Biochemist: The target is a response regulator transcription factor from Sphingobacteriales, and the sequence shown may be only one domain of it.
Target sequence: MVKRILIIEDDPGILELLYFIFETEGYKVDGFLKGKSAADITLLKPDLIILDIRIEGFAQTGDQICADLKAIIPPYNTPVLLLSAEKNLSQLAAACFSDSFLAKPFDLNTLLKRVSELAA
Starting nanobody, numbered sequentially along the chain: EVQLVESGGGVVQPGGSLRLSCAASGSISGSKVVAWYRQAPGKQRELVALIASDGYALSADSVKGRFTISRVNAKDTVYLQMNSLRPEDTALYYCYMFLLARGTTDQYWGQGTLVTVSS

Structure prediction before any mutation:
């Protein structure tokens, strides 16, 4: 089955590149310029979730959304990758229990490798 | 229908520069990403650089700092500026266009332009 990646990224150019990167690798992308709550994300049933931390115009940051996803009972197992330019990204990732993180600007091969490992 | 035409390939000495261009013709709508790929003899095709509609660009590590992708949207033309060329950059360079339009994706390849780096 085709793996589905849900992406919340408010930079349209970055989101276009992420669509290109993942769909040319055989993933199906559901990309959003605006934030979504953890509850709304689960309804879309993604195989992998990629979140920016700063999401303009949304009440939660990506690490707060990730924390909500990780607090779901019974456990919600879809992996979460944080993709951000925030200086404290590693600390935020640890605090919200994200499965991985990657700093912007990112390396194409590193991103693809990280995603393939998480979506496996 | 979209057609992609590459130009600017040729023979250059190590350390030299070339500028490749990719001109698109036809009716284009939706979001478009343009990429340069290359394929050396006996090797797999590899992604070199890509650029979004708004000019946001990424390059592969192998060419980072040496190659720069840019675009002129008024002419639907994308350039690859190649500096500090090395013999290992010798390859057939392909332009590739990825169109994302509501629920569908279209992809187009150019025919390729040859770059040879030799003394």
């Amino acid at each position: 089955m085709v793996k589905r990646i849900l992406i919340i990224e408010d930079d349209p150019g970055i989101l276009e590149l992420l669509y290109f990167i993942f769909e040319t690798e055989g993933y199906k992308v559901d990309g959003f310029l605006k934030g979504k709550s953890a509850a709304d994300i689960t309804l879309l049933k993604p195989d992998l979730i990629i979140l920016d931390i700063r999401i303009e115009g949304f009440a939660q940051t990506g690490d707060q959304i990730c924390a909500d996803l990780k607090a779901i009972i019974p456990p919600y197992n879809t992996p979460v990758l944080l993709l951000s330019a925030e200086k404290n990204l590693s600390q935020l990732a640890a605090a919200c229990f994200s499965d991985s993180f990657l700093a912007k600007p990112f390396d194409l091969n590193t991103l693809l490798k990280r995603v393939s490992e998480l979506a496996a | 229908e979209v057609q992609l035409v590459e130009s600017g390939g040729g023979v250059v000495q190590p350390g030299g520069s070339l500028r490749l261009s990719c001109a698109a013709s036809g009716s284009i709508s939706g979001s478009k990403v343009v990429a340069w790929y290359r394929q050396a003899p006996g090797k797999q095709r590899e992604l070199v650089a890509l650029i979004a509609s708004d000019g946001y660009a990424l390059s592969a590590d192998s060419v980072k700092g040496r190659f720069t992708i840019s675009r002129v949207n008024a002419k639907d033309t994308v350039y690859l500026q190649m500096n500090s060329l090395r013999p290992e950059d010798t390859a057939l360079y392909y332009c590739y266009m990825f169109l994302l339009a509501r629920g569908t994706t279209d992809q187009y390849w150019g025919q390729g332009t040859l770059v040879t780096v030799s003394s």
Every structure and every outcome discussed here is computed by a model; none is a laboratory measurement.
The first trial makes one substitution in CDR2 of the starting design, D54Y. What happens?

Structural biologist: D54Y is predicted to be beneficial, so it is carried forward and the design bearing it becomes the parent. In the starting design, D54 hydrogen-bonds to the backbone of the target's G13 but also sits close to the target's D11, another acid. Y54 makes no steady target contact, so the gain probably comes from removing like charge rather than from new contacts by the tyrosine. Elsewhere, the binder's Y96, T105 and Q107 pick up hydrogen bonds to the target's T24, E23 and the backbone of E23.

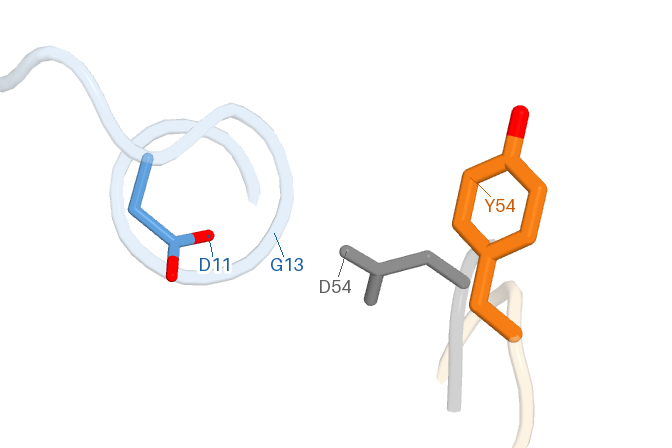
Close-up of D54Y, with the old side chain in gray, the new one in orange and the target's D11 and G13 in blue. In every panel, a dashed line is a polar contact in that particular model; the text counts only contacts that most of the models share.

Biochemist: The next trial combines V34M in CDR1, Y54E in CDR2 and F98Y in CDR3. How does the trio fare?

Structural biologist: It is computed to be strongly unfavorable, and the parent stays. E54 brings an acid back beside the target's D11, which plausibly hurts. F98 packs against the target's Y19, F20 and E23; Y98 keeps F20 and hydrogen-bonds to E23, but loses Y19. Position 34 has no steady target contact before or after. The whole binding arrangement also shifts, so the damage can't be assigned to one substitution.

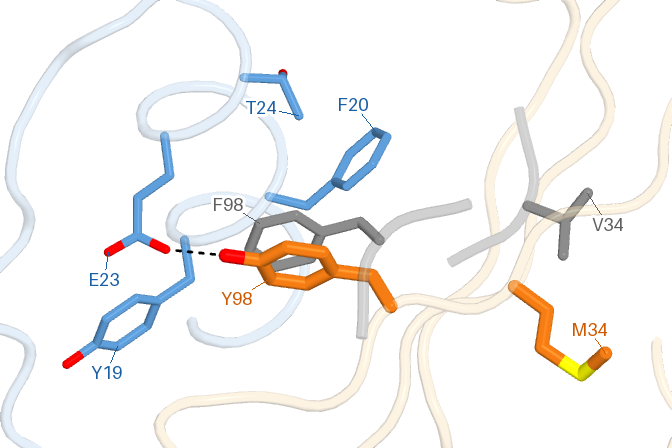
Close-up of F98Y and V34M, with the target's Y19, F20, E23 and T24.

Biochemist: What about A57S alone, a small polar side chain for a small nonpolar one in CDR2?

Structural biologist: It is predicted to be neutral, and the parent is unchanged. Neither A57 nor S57 steadily touches the target, which fits the flat result. A few framework contacts around the target's F20 and L108 come and go without a clear effect.

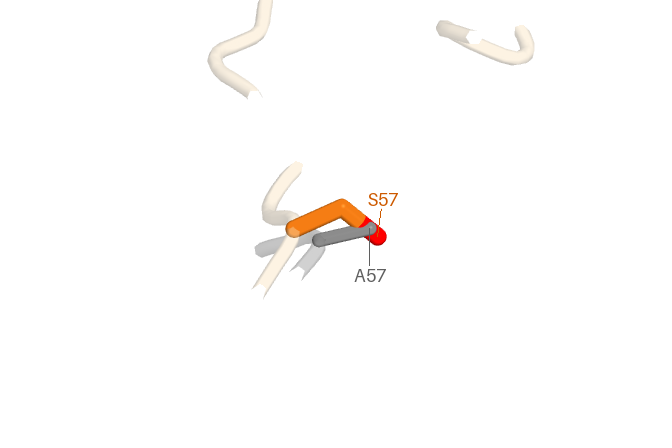
Close-up of A57S, with no target residue near enough to be drawn.

Biochemist: Now S31R in CDR1 comes together with L100F and Q107G in CDR3. Does the combination hold up?

Structural biologist: No, it is predicted to bind far worse, and the parent is kept. In the parent, S31 hydrogen-bonds to the target's E16, L100 packs on E16 and Y19, and Q107 hydrogen-bonds to the backbone of E23. For the variant, the model finds no binding arrangement it trusts, so there are no new contacts to interpret. Any of the three could be responsible.

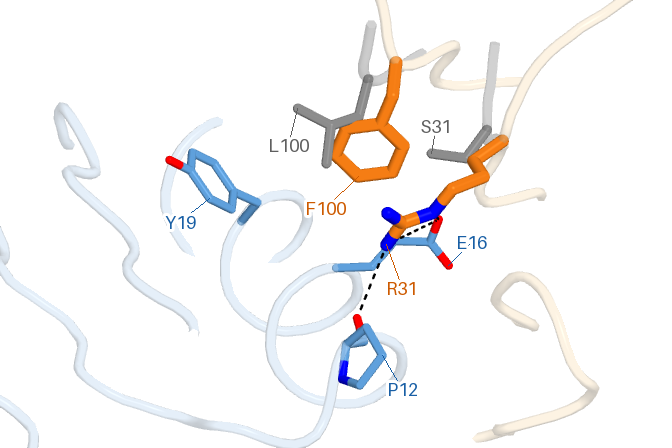
Close-up of L100F and S31R, with the target's P12, E16 and Y19.

Biochemist: L100F returns in the next trial, this time with two CDR2 substitutions, A52S and Y56D. Same question.

Structural biologist: This set is computed to be favorable, and all three substitutions join the parent. A52 has only marginal contact with the target, whereas S52 packs against G13, E16 and L17. Y56 has no steady contact; D56 packs on G13, I14 and L17, despite lying near the acidic D11. F100 keeps the contact with E16 but gives up Y19. The fuller CDR2 contact may explain the gain, though the three aren't separated.

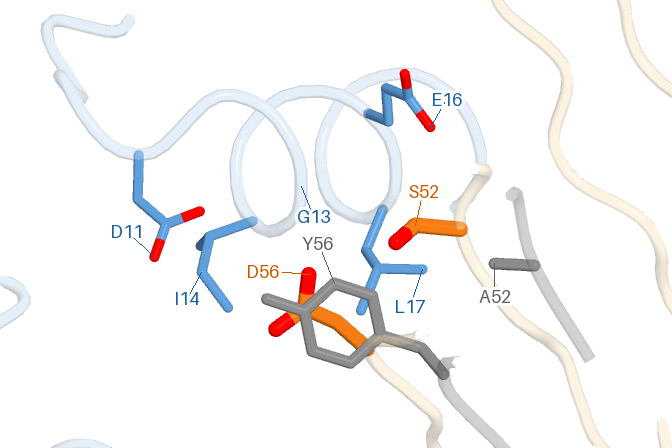
Close-up of Y56D and A52S, with the target's D11, G13, I14, E16 and L17.

Biochemist: Suppose larger side chains go in: L50F and S52M in CDR2, with Y96W in CDR3.

Structural biologist: That trio is predicted to be highly deleterious, so the parent stands. L50 packs on the target's L17 and F20, S52 on G13, E16 and L17, and Y96 on F20. All three replacements are bulkier, and crowding is a reasonable suspicion, but the model offers no dependable complex in which to check it.

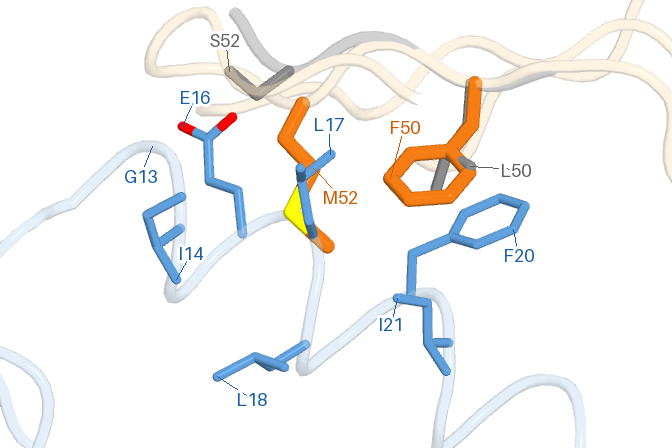
Close-up of S52M and L50F, laid onto the earlier design's pose, with the target's G13, I14, E16, L17, L18, F20 and I21.

Biochemist: Position 52 comes up again by itself, as S52E. What does an acid do there?

Structural biologist: S52E is predicted to bind much worse, and serine remains in the parent. Being a single substitution, it gives a cleaner reading. S52 sits against the target's E16, so a glutamate would probably add repulsion between like charges, as well as bulk. The predicted complex is no longer reliable.

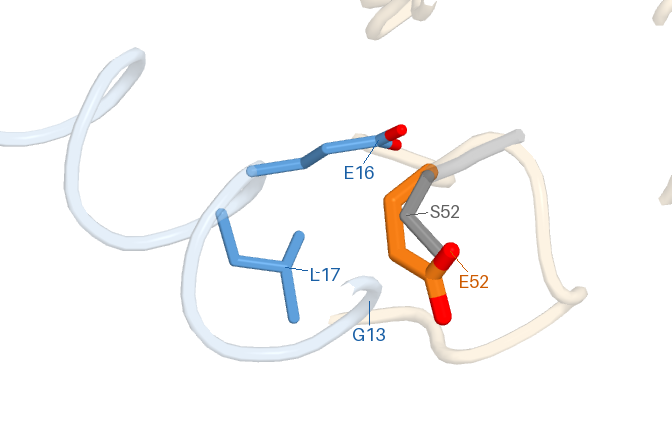
Close-up of S52E, with the target's G13, E16 and L17.

Biochemist: And V33I with A35R, both in CDR1, plus Y54K in CDR2?

Structural biologist: Together they are computed to be severely unfavorable; the parent doesn't change. V33 packs on the target's E16 and F20, A35 on F20, and Y54, now engaged, on P12, G13 and E16. A35R looks the likeliest problem, since it puts a large charged side chain where a small one meets an aromatic ring. That remains a guess, because no trustworthy arrangement emerges and the three are not tested apart.

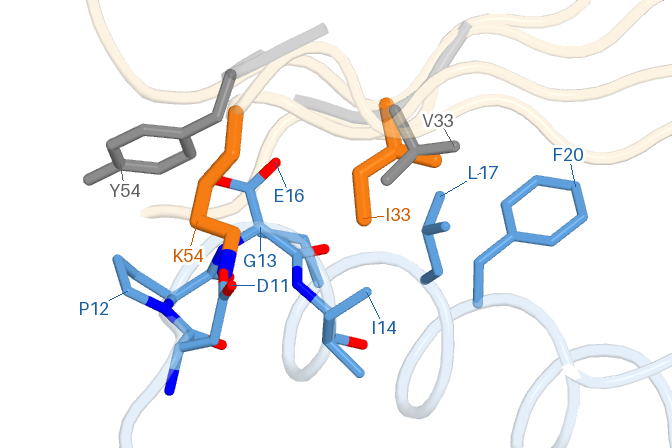
Close-up of V33I and Y54K, laid onto the earlier design's pose, with the target's D11, P12, G13, I14, E16, L17 and F20.

Biochemist: Next is F100R in CDR3, an aromatic side chain exchanged for a long, positively charged one.

Structural biologist: It is predicted to bind better, and R100 enters the parent. F100 packs on the target's E16. R100 instead packs on Y19 and hydrogen-bonds to it, and that added polar contact may account for the improvement.

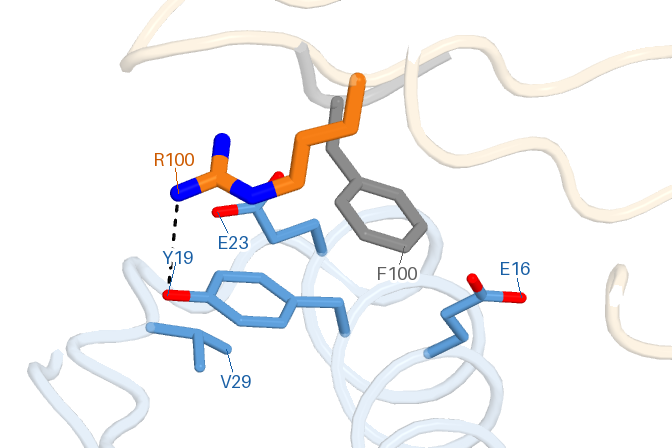
Close-up of F100R, with the target's E16, Y19, E23 and V29.

Biochemist: Then S31G in CDR1, D56R in CDR2 and Y96Q in CDR3 arrive together. Does arginine suit position 56?

Structural biologist: The set is predicted to be deleterious, and the parent stays. R56 does form a salt bridge with the target's D11, but it loses the packing on L17 that D56 has. G31 loses the hydrogen bond and packing to E16, while Q96 still packs on F20. The new salt bridge evidently doesn't make up for the rest, though which substitution costs most is unresolved.

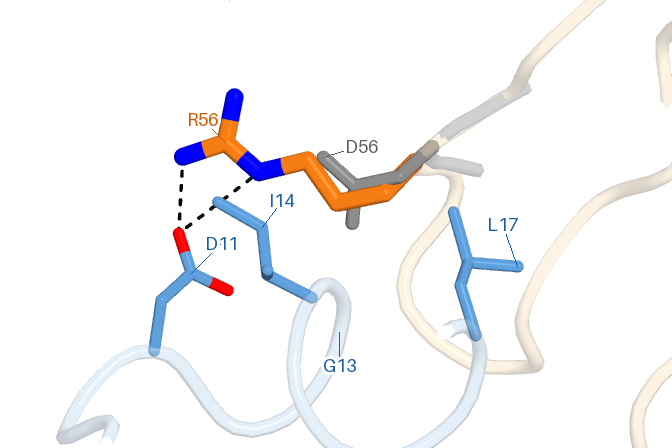
Close-up of D56R, with the target's D11, G13, I14 and L17.

Biochemist: S31R now gets a trial of its own. What does the model say?

Structural biologist: S31R alone is computed to be very unfavorable, so S31 is retained. The arginine still packs on the target's E16, but the serine's hydrogen bond to E16 is gone. The binder's K64 also loses its salt bridge with D107, and R100 its hydrogen bond to Y19. Opposite charge near E16 is not enough here, and the listed contacts only partly explain so large a drop.

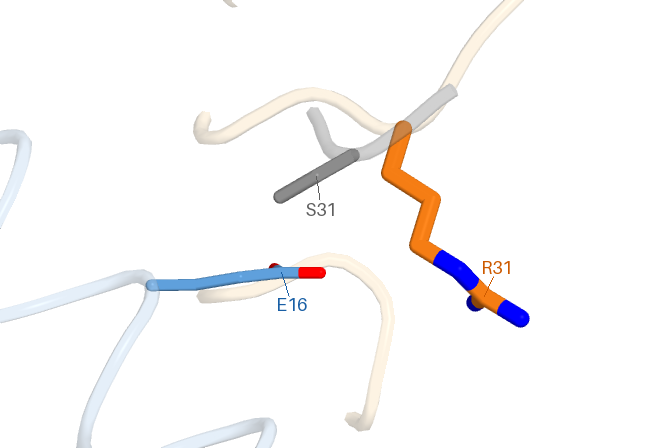
Close-up of S31R, with the target's E16.

Biochemist: A57S is also tried again, on this newer parent. Does the background matter?

Structural biologist: Apparently not: the substitution is predicted to be neutral again, and A57 stays. Alanine and serine alike have only a marginal contact with the target's L17. R100 loses its hydrogen bond to Y19, without a clear change in ranking.

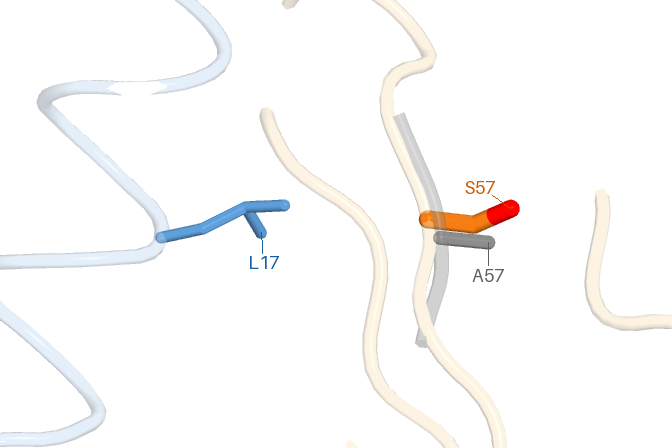
Close-up of A57S, with the target's L17.

Biochemist: The following trial puts phenylalanine back at position 100, as R100F, along with K32N in CDR1 and A101L in CDR3.

Structural biologist: This combination is predicted to be beneficial, and all three substitutions are carried forward. R100 packs on and hydrogen-bonds to the target's Y19; F100 packs on both E16 and Y19. Position 32 is marginal before and after, and position 101 has no steady target contact either way. Since F100R also ranked better on an earlier parent, the gain can't simply be credited to phenylalanine. N32 or L101 may contribute in ways the contacts don't show.

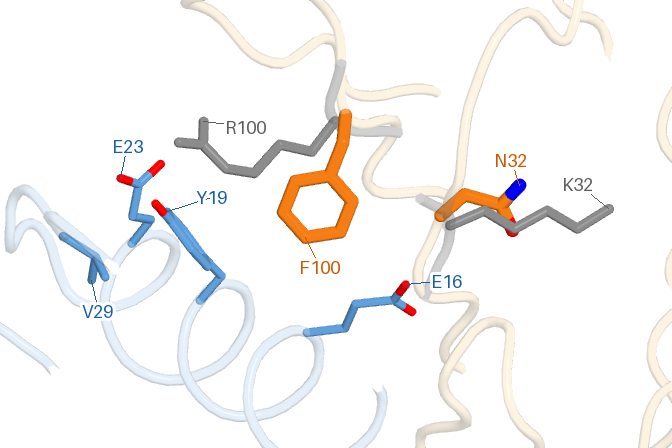
Close-up of R100F and K32N, with the target's E16, Y19, E23 and V29.

Biochemist: What follows from V33W in CDR1, S53N in CDR2 and F100L in CDR3?

Structural biologist: They are jointly predicted to be strongly deleterious, and the parent is kept. V33 packs on the target's E16 and F20, S53 hydrogen-bonds to E16 through both backbone and side chain, and F100 packs on E16 and Y19. All three meet E16, so disruption there is plausible, with the large tryptophan one suspect. The model can't place the variant dependably, so blame stays shared.

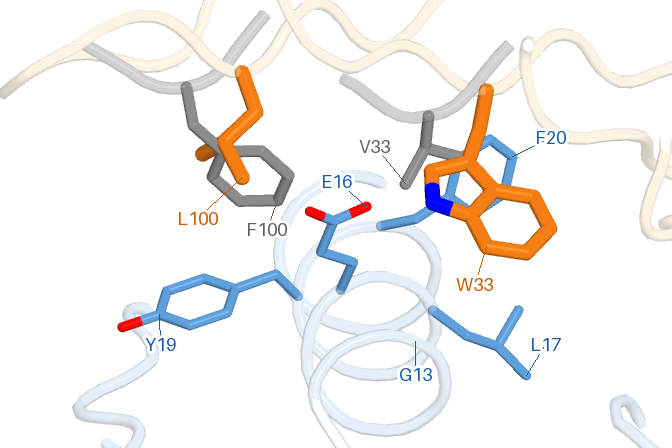
Close-up of V33W and F100L, with the target's G13, E16, L17, Y19 and F20.

Biochemist: L58F is a single CDR2 substitution, one hydrophobic side chain for a larger one. Is it tolerated?

Structural biologist: It is computed to be markedly unfavorable, and L58 remains. F58 packs on the same target residues as leucine, L17 and F106, so its own contacts don't explain the result. Nearby, the binder's L47 loses F20 and K64 loses its salt bridge with D107. The larger ring may disturb its surroundings.

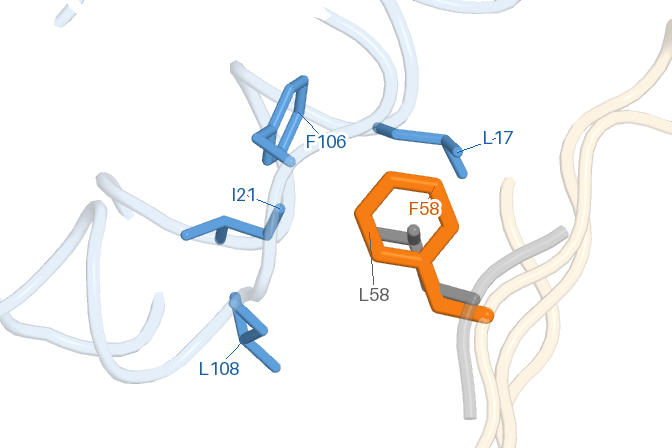
Close-up of L58F, with the target's L17, I21, F106 and L108.

Biochemist: And F98S in CDR3, which removes an aromatic ring?

Structural biologist: F98S is predicted to bind worse, so F98 stays in the parent. The phenylalanine packs on the target's Y19, F20 and E23; serine reaches only F20. F100 also loses its packing on E16 and Y19. Loss of hydrophobic surface is the likely reason.

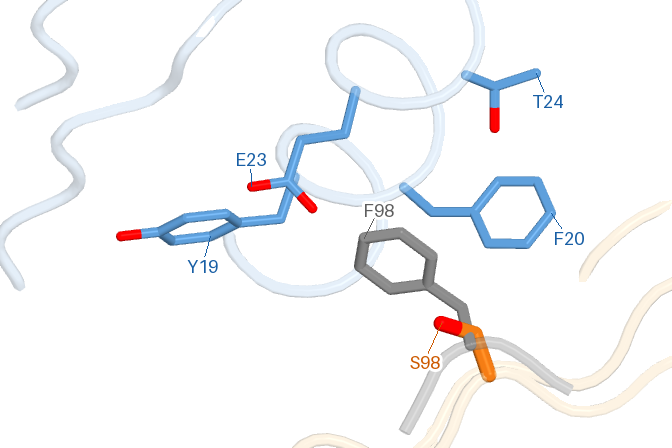
Close-up of F98S, with the target's Y19, F20, E23 and T24.

Biochemist: Which design ranks best overall, then?

Structural biologist: The parent from the trial of K32N, R100F and A101L. Relative to the start it carries K32N, A52S, D54Y, Y56D, L100F and A101L, and it is predicted to bind far better.
Best design: EVQLVESGGGVVQPGGSLRLSCAASGSISGSNVVAWYRQAPGKQRELVALISSYGDALSADSVKGRFTISRVNAKDTVYLQMNSLRPEDTALYYCYMFLFLRGTTDQYWGQGTLVTVSS

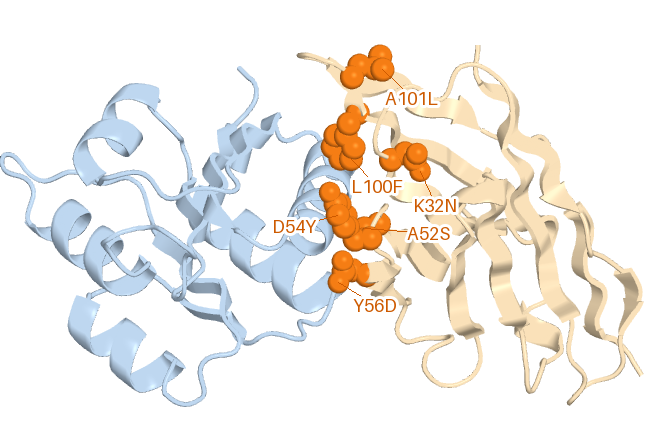
The whole final complex, with the target in pale blue, the binder in pale orange and the side chains that differ from the start as orange spheres.

Biochemist: So what does this target want from a binder?

Structural biologist: The predictions favor a snug, mostly hydrophobic surface over the target's L17 and F20, edged by polar contacts to E16. V33, A35, L50, L58 and Y96 supply much of that surface. L58F fails alone; larger or charged replacements at 33, 35, 50 and 96 fail only in groups, so those warnings are softer. F98 should stay a hydrophobic aromatic: serine is worse alone, and tyrosine appears only in a failed group.

Near E16, small polar side chains look best. S31 shouldn't become arginine, S52 shouldn't become glutamate, and S53 is best left alone, though S53N was never isolated. At 54, tyrosine is favored over aspartate beside D11. Yet D56 sits near D11 in the best design, and R56 came with a worse result, so charge matching alone is a poor guide. Position 100 accepts phenylalanine or arginine depending on the background, and position 57 seems indifferent to serine. Finally, K64's salt bridge with D107 looks worth preserving, since it disappears in two of the harmful single substitutions, S31R and L58F.